# Designing a minibinder against a bacterial alpha-2-macroglobulin protein

The target is a bacterial alpha-2-macroglobulin MG10 domain-containing protein.

Target sequence: MPELLEDDIRAAGLELRVQRQYYKLTPAEASIEVAGGRGQVLDQRIEKYNREEIPNLGVVESGNLIEIELVIESKNDYEYIVFDDMKAAGCEPVALQSGYGGNEMGAYMELRDESVTFFLTRLARGRHSLSYRLRAEIPGRFSALPTKAAAMYAPELRGNSDELKLRIED

Starting binder: SEEEEKQRRMKVELRHLLLFLDYYEMVKGNPAKEKLLLELRDSMYKIRKKDDISAEEKDAQLTAAFDDFRKKLRAASQ

Co-folded model of the target and the binder:
Amino acid sequence: MPELLEDDIRAAGLELRVQRQYYKLTPAEASIEVAGGRGQVLDQRIEKYNREEIPNLGVVESGNLIEIELVIESKNDYEYIVFDDMKAAGCEPVALQSGYGGNEMGAYMELRDESVTFFLTRLARGRHSLSYRLRAEIPGRFSALPTKAAAMYAPELRGNSDELKLRIED
Amino acid sequence: SEEEEKQRRMKVELRHLLLFLDYYEMVKGNPAKEKLLLELRDSMYKIRKKDDISAEEKDAQLTAAFDDFRKKLRAASQ
């Protein structure tokens, strides 16, 4: 190839596809009940979130809650599969613990210093979703390197998401 | 508990899977070393099919398989 491409890393993989989307979570009030004798206001809030997609080169503010969603599309059944997602360095995990829990696929999740890793003994053909949450903390410009997908028994069939570049502001 | 043992098993499996994938990246493109890696994978498959051993015993057997692989890999690099 006579020229070098200077673009961000892009998603790849035909047999095992991974798409990653960052979302900014903003509080959504389920309802505010105004009740009580003699004019008292009883404030009842149920924490729910609206999700707003964060595009590449997107901007968020320090303190924002972020949800990372991995959408996985697999053409075949695979065994012993890993999805390894590098966290943006300016963000910190929120309410994450290694183990099973909080994901629809039943994946074993391991929280590592620089990544969140999901492991499955089996991945069925079809479309699946995994998610976890971060809080944007340190102002600056950061890259979230692509999520990488690999299977032990087909290690040549790799998948990866797009890279995301993120700016965190005060 | 049964859930704790399941988690121990998954941790063992994940660690050895990640190590295998690291070696794949190291040896890909070298036919002699790739052959050694495929032999390791066959050994790991046989060990993983054992349903009647503990996570500790499975960890020990997988570790031994990687030790053997590393010895062969060093010999192939001389």

All structures and binding outcomes here are computed rather than measured.

## Trial 1: K6R

K6R, in the binder's first helix, ranks about level with the starting design. Both lysine and arginine rest against target Y100, so one long, positive side chain seems to serve as well as the other. The starting design remains the template, the best design so far on which each trial builds.

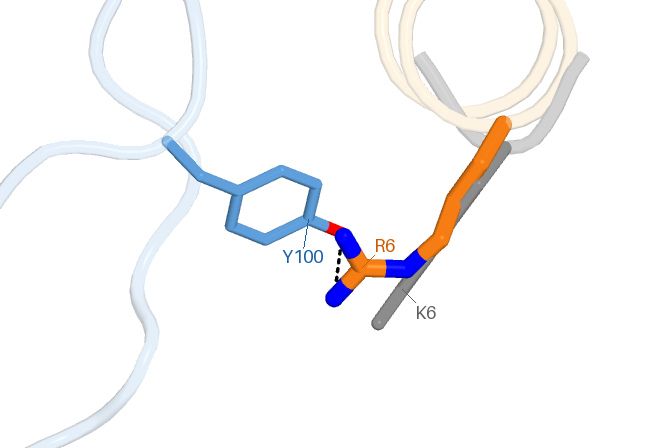
K6R beside target Y100, with the old side chain in gray, the new one in orange and target residues in blue. Only one of the repeated predictions is pictured each time, with dashes for its possible hydrogen bonds; some don't hold up in repeat predictions, and the text doesn't count them.

## Trial 2: K6R and L14Y

Combining K6R with L14Y, also in helix 1, is predicted to weaken binding greatly. L14 sits against target Y108, E110, T117 and F119, whereas the tyrosine keeps only T117, forming a hydrogen bond with it. R6 has no stable partner, and binder M10, E13 and F20 also lose contacts. Since K6R alone is neutral, suspicion falls on L14Y.

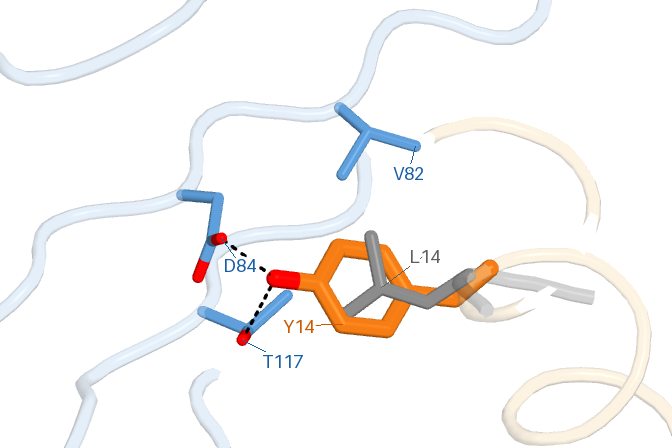
L14Y with target V82, D84 and T117, the old binder overlaid on the new pose.

## Trial 3: L14Y

L14Y by itself scores far below the template. The variant cannot be placed reliably on the target, so its contacts are unknown. Apparently this binder, as it stands, does not accommodate a larger, more polar ring in the leucine's place.

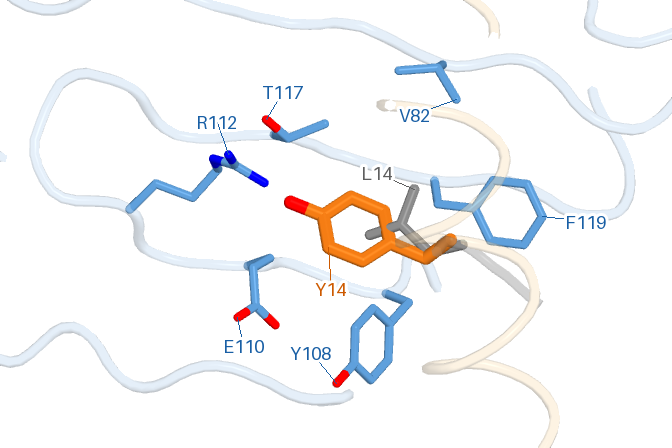
L14Y among target V82, Y108, E110, R112, T117 and F119.

## Trial 4: Y24E

Y24E, late in helix 1, is predicted to diminish binding sharply. The tyrosine lies against target P155 and E156, while the glutamate forms a salt bridge with target R158. Meanwhile, binder E25 loses its own bridge to R158, and binder R41 loses its hydrogen bond to the backbone of target M152. Giving up a ring merely to relocate a salt bridge looks like a poor exchange.

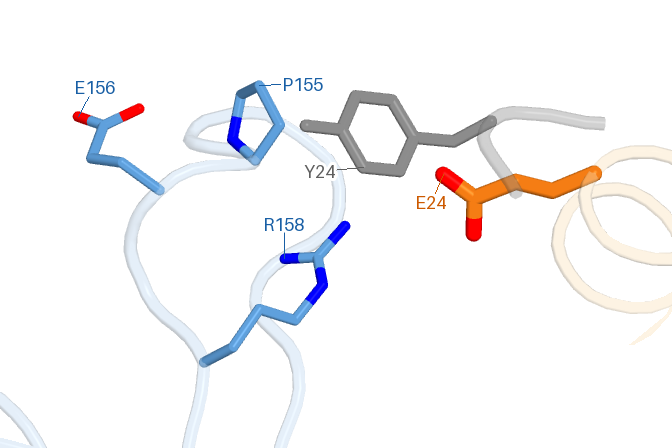
Y24E near target P155, E156 and R158.

## Trial 5: F20W

With F20W in helix 1, the binder is predicted to bind more tightly. Phenylalanine touches target M152, and tryptophan reaches P155 as well. Its larger ring probably covers more of this loop's nonpolar surface. Elsewhere, binder L17 gains target V82, though binder Y24 loses target E156 and binder K28 approaches target R158. F20W joins the template.

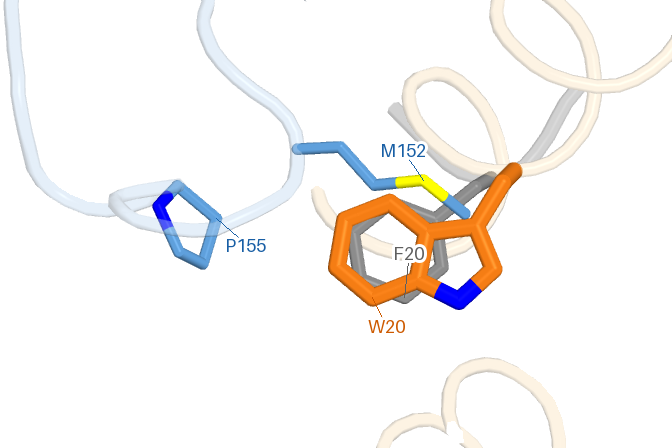
F20W beside target M152 and P155.

## Trial 6: K6M and R41Y

Pairing K6M with R41Y, in helix 2, ranks far worse. In the template, K6 leans on target Y100, while R41 lies along target M152 and Y153 and hydrogen bonds to the M152 backbone. Losing that bond could matter, but the variant has no dependable model, and this trial cannot separate the substitutions.

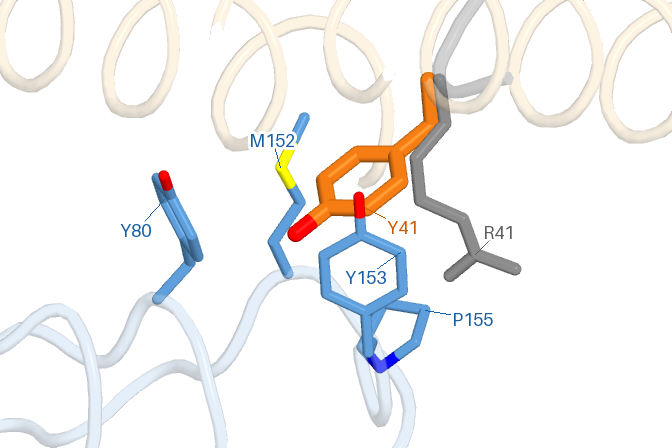
R41Y with target Y80, M152, Y153 and P155, the variant overlaid on the earlier design's pose.

## Trial 7: R41N

R41N is predicted to bind much more weakly than the template. No clear binding arrangement emerges. Asparagine can donate hydrogen bonds, but it may be too short to reach the backbone of target M152.

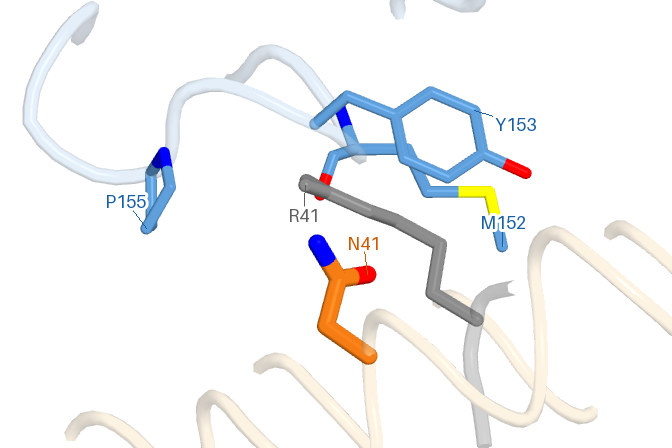
R41N near target M152, Y153 and P155.

## Trial 8: R41T

The substitution R41T scores far below the template, with the binder's placement uncertain. Small, branched threonine presumably replaces neither arginine's hydrogen-bonding tip nor its long stem against target M152 and Y153. R41 stays.

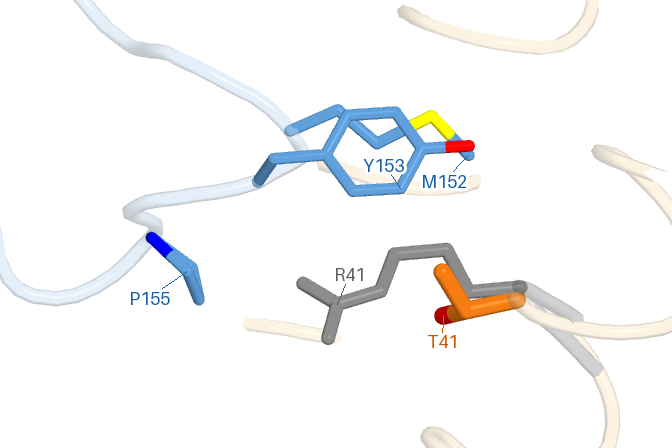
R41T with target M152, Y153 and P155, the variant superimposed on the earlier design's pose.

## Trial 9: K28Y

K28Y, in the loop after helix 1, is predicted to weaken binding severely. The lysine sits near target R158, so removing its charge might have eased a repulsion. The known contacts do not explain the loss, and the variant's model is too uncertain to help.

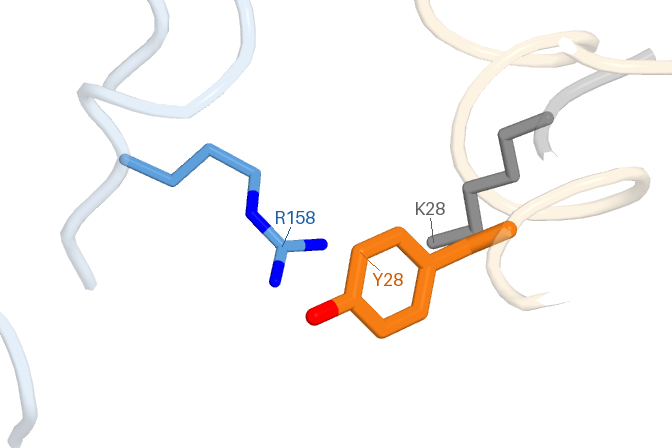
K28Y near target R158.

## Trial 10: Q7L and L14F

Together, Q7L and L14F in helix 1 rank far worse. The template's Q7 only grazes target S98, G99, Y100 and Y108, whereas L14 is well seated on the target's strands. A rigid ring at 14 may fit this template poorly, but there is no reliable structure, and Q7L could share the blame.

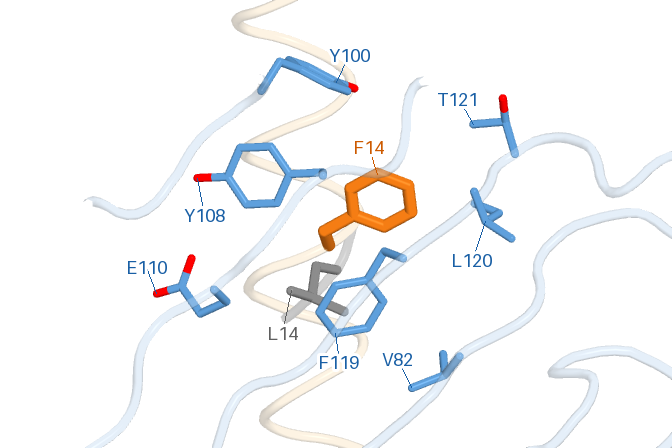
L14F among target V82, Y100, Y108, E110, F119, L120 and T121.

## Trial 11: M10Y

M10Y, in helix 1, is predicted to diminish binding greatly. Flexible methionine nestles among target Y100, Y108, F119 and T121. A stiff, bulky tyrosine may not fit this largely aromatic pocket, although no trustworthy model shows where it goes.

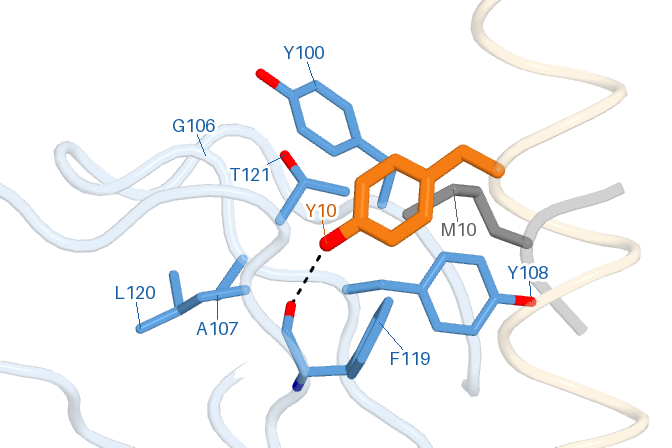
M10Y with target residues including Y100, Y108, F119 and T121.

## Trial 12: Y45L and R48N

The helix 2 pair Y45L and R48N scores below the template. L45 settles against target Y153, which Y45 only brushed. N48 keeps the arginine's contact with target Y80 but loses M152. That shorter reach is a plausible cause, though neither substitution is tested alone.

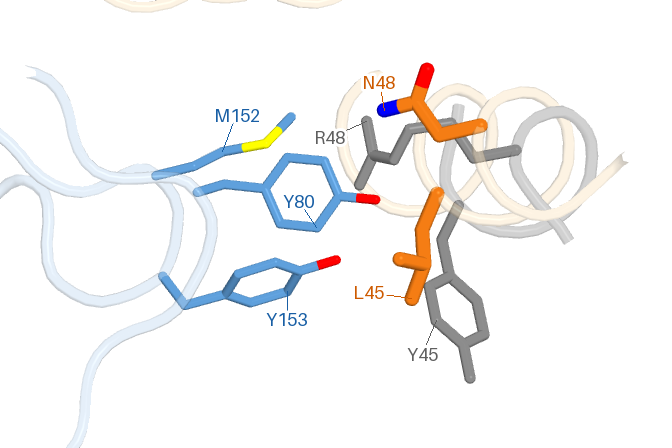
Y45L and R48N beside target Y80, M152 and Y153.

## Trial 13: L14Y and R48F

L14Y together with R48F is predicted to boost binding. Y14 keeps all the leucine's partners, adds target V82 and hydrogen bonds to target E110 and T117. F48 touches target Y80 and M152 as arginine did, now offering them a nonpolar ring. Binder K11 and L21 gain contacts and Y24 hydrogen bonds to target E156, while W20 leaves target M152.

Tyrosine at 14 was very costly in the starting design, so its value seems to depend on context. W20, F48 or both may seat the binder so that the ring fits and its hydroxyl finds partners. Neither new substitution earns the credit alone, and both enter the template.

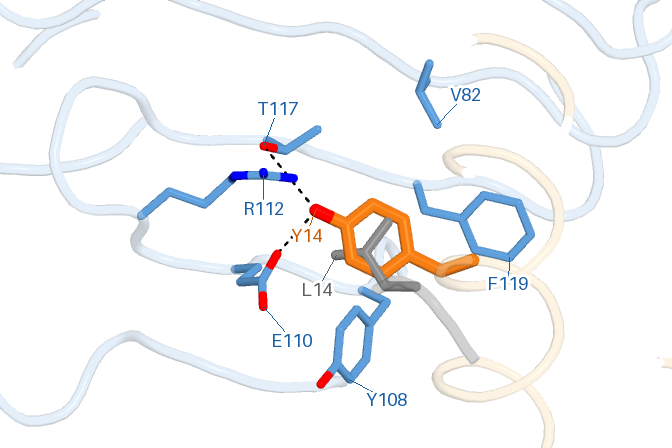
L14Y surrounded by target V82, Y108, E110, R112, T117 and F119.

## Trial 14: M44L and K49L

M44L and K49L, in helix 2, leave predicted binding about the same. L44 preserves the methionine's contact with target M152. L49 gives up a salt bridge to target E79 and only skims Y80, suggesting that this bridge contributes little. Neither is kept.

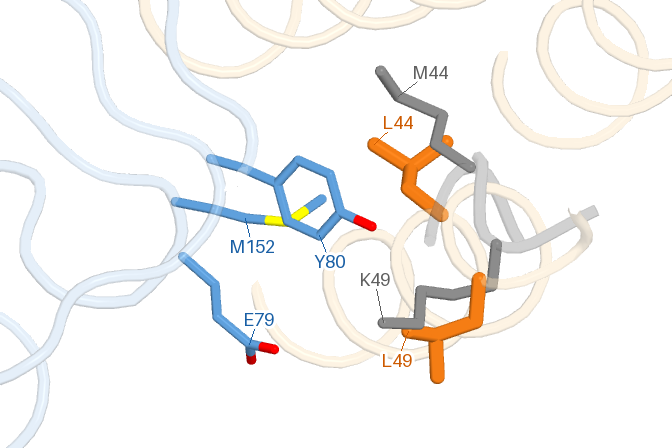
M44L and K49L near target E79, Y80 and M152.

## Trial 15: Q7S and Y45W

With Q7S and Y45W, the design ranks about even with the template. S7 loses target Y108 but gains a hydrogen bond to the backbone of target Y100. W45, like the tyrosine, hydrogen bonds to target E79 and lies against Y80, M152 and Y153. These look like roughly equal trades, and the template stands.

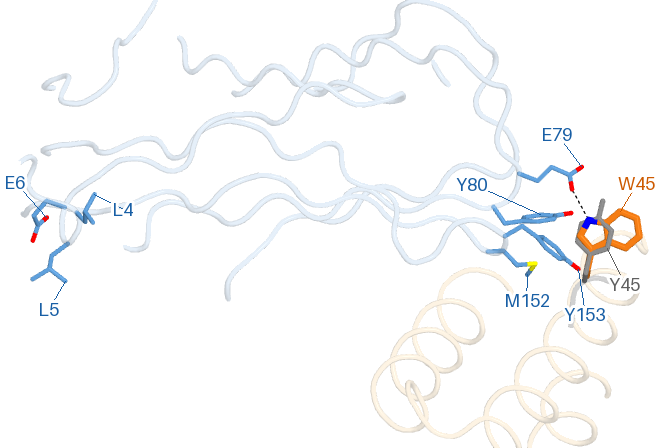
Y45W with target residues including E79, Y80, M152 and Y153.

## Trial 16: F48L

F48L is predicted to bind more weakly. Leucine still touches target Y80 and M152, but contacts change along helix 1: W20 regains target M152, L21 loses target P155 and Y24 loses target E156. This reverses several changes seen in trial 13, suggesting that the ring helps position the whole binder. F48 stays.

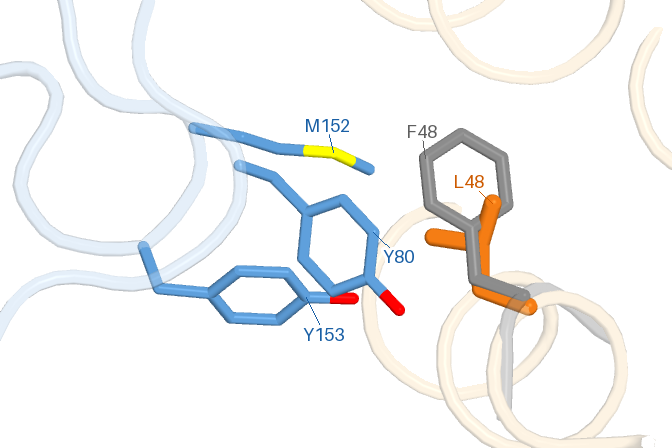
F48L beside target Y80, M152 and Y153.

## Trial 17: R41Y

On its own, R41Y ranks far worse than the template. Tyrosine still lies against target M152 and Y153, but the hydrogen bond to the M152 backbone disappears. Binder L21 also loses target P155, and binder K28 loses its salt bridge to target E156. Surface contact at 41 seems insufficient without arginine's reach to the backbone.

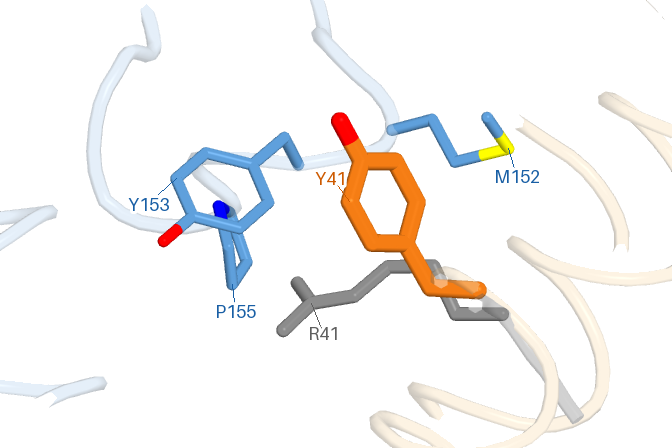
R41Y near target M152, Y153 and P155.

## Trial 18: E3D and E13Q

E3D and E13Q, in helix 1, score about the same as the template. The shorter D3 loses its hold on target Y100, while Q13 touches target F119 as the glutamate did. Neither the contact at 3 nor the charge at 13 appears essential, and the template is unchanged.

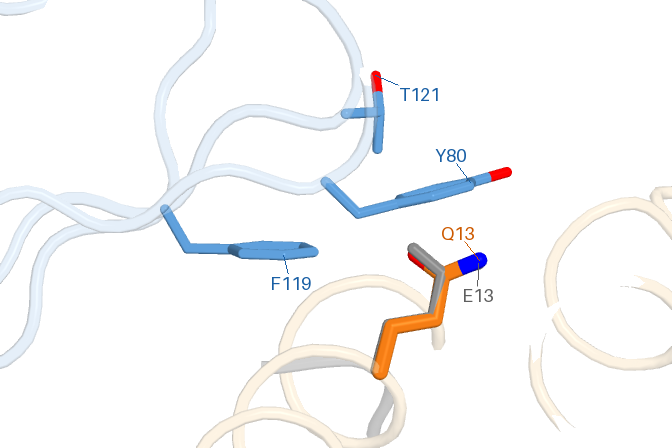
E13Q near target Y80, F119 and T121.

## The final design

The best design comes from trial 13. It carries L14Y, F20W and R48F, ranks far better than the start and has a confidently predicted interface.

Final sequence: SEEEEKQRRMKVEYRHLLLWLDYYEMVKGNPAKEKLLLELRDSMYKIFKKDDISAEEKDAQLTAAFDDFRKKLRAASQ

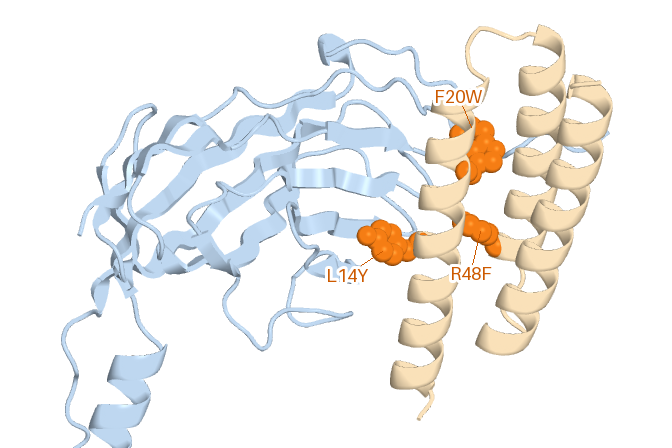
The final complex, with the target in pale blue, the binder in pale orange and the side chains changed from the start as orange spheres.

## What this target wants

The predictions favor a binder that covers both the target's strands around V82, Y108 and F119 and its loops around Y80, M152 and P155. On the strands, they favor flexible methionine at binder position 10, with L17 bridging toward the loops. Position 14 takes leucine or, alongside W20 and F48, a tyrosine that hydrogen bonds to target E110 and T117.

Against the loops, they favor rings on the binder: tryptophan at 20, tyrosine at 24, tyrosine or tryptophan at 45 and phenylalanine at 48. Position 41 calls for arginine, probably for its hydrogen bond to the target M152 backbone. Binder positions 3, 6, 7, 13, 44 and 49 tolerate at least some change.

The predictions argue against replacing binder R41, putting tyrosine at 10 or 28, trading the ring at 24 for an acid, or shrinking 48. A ring at 14 is also best avoided unless the rest of the binder supports it.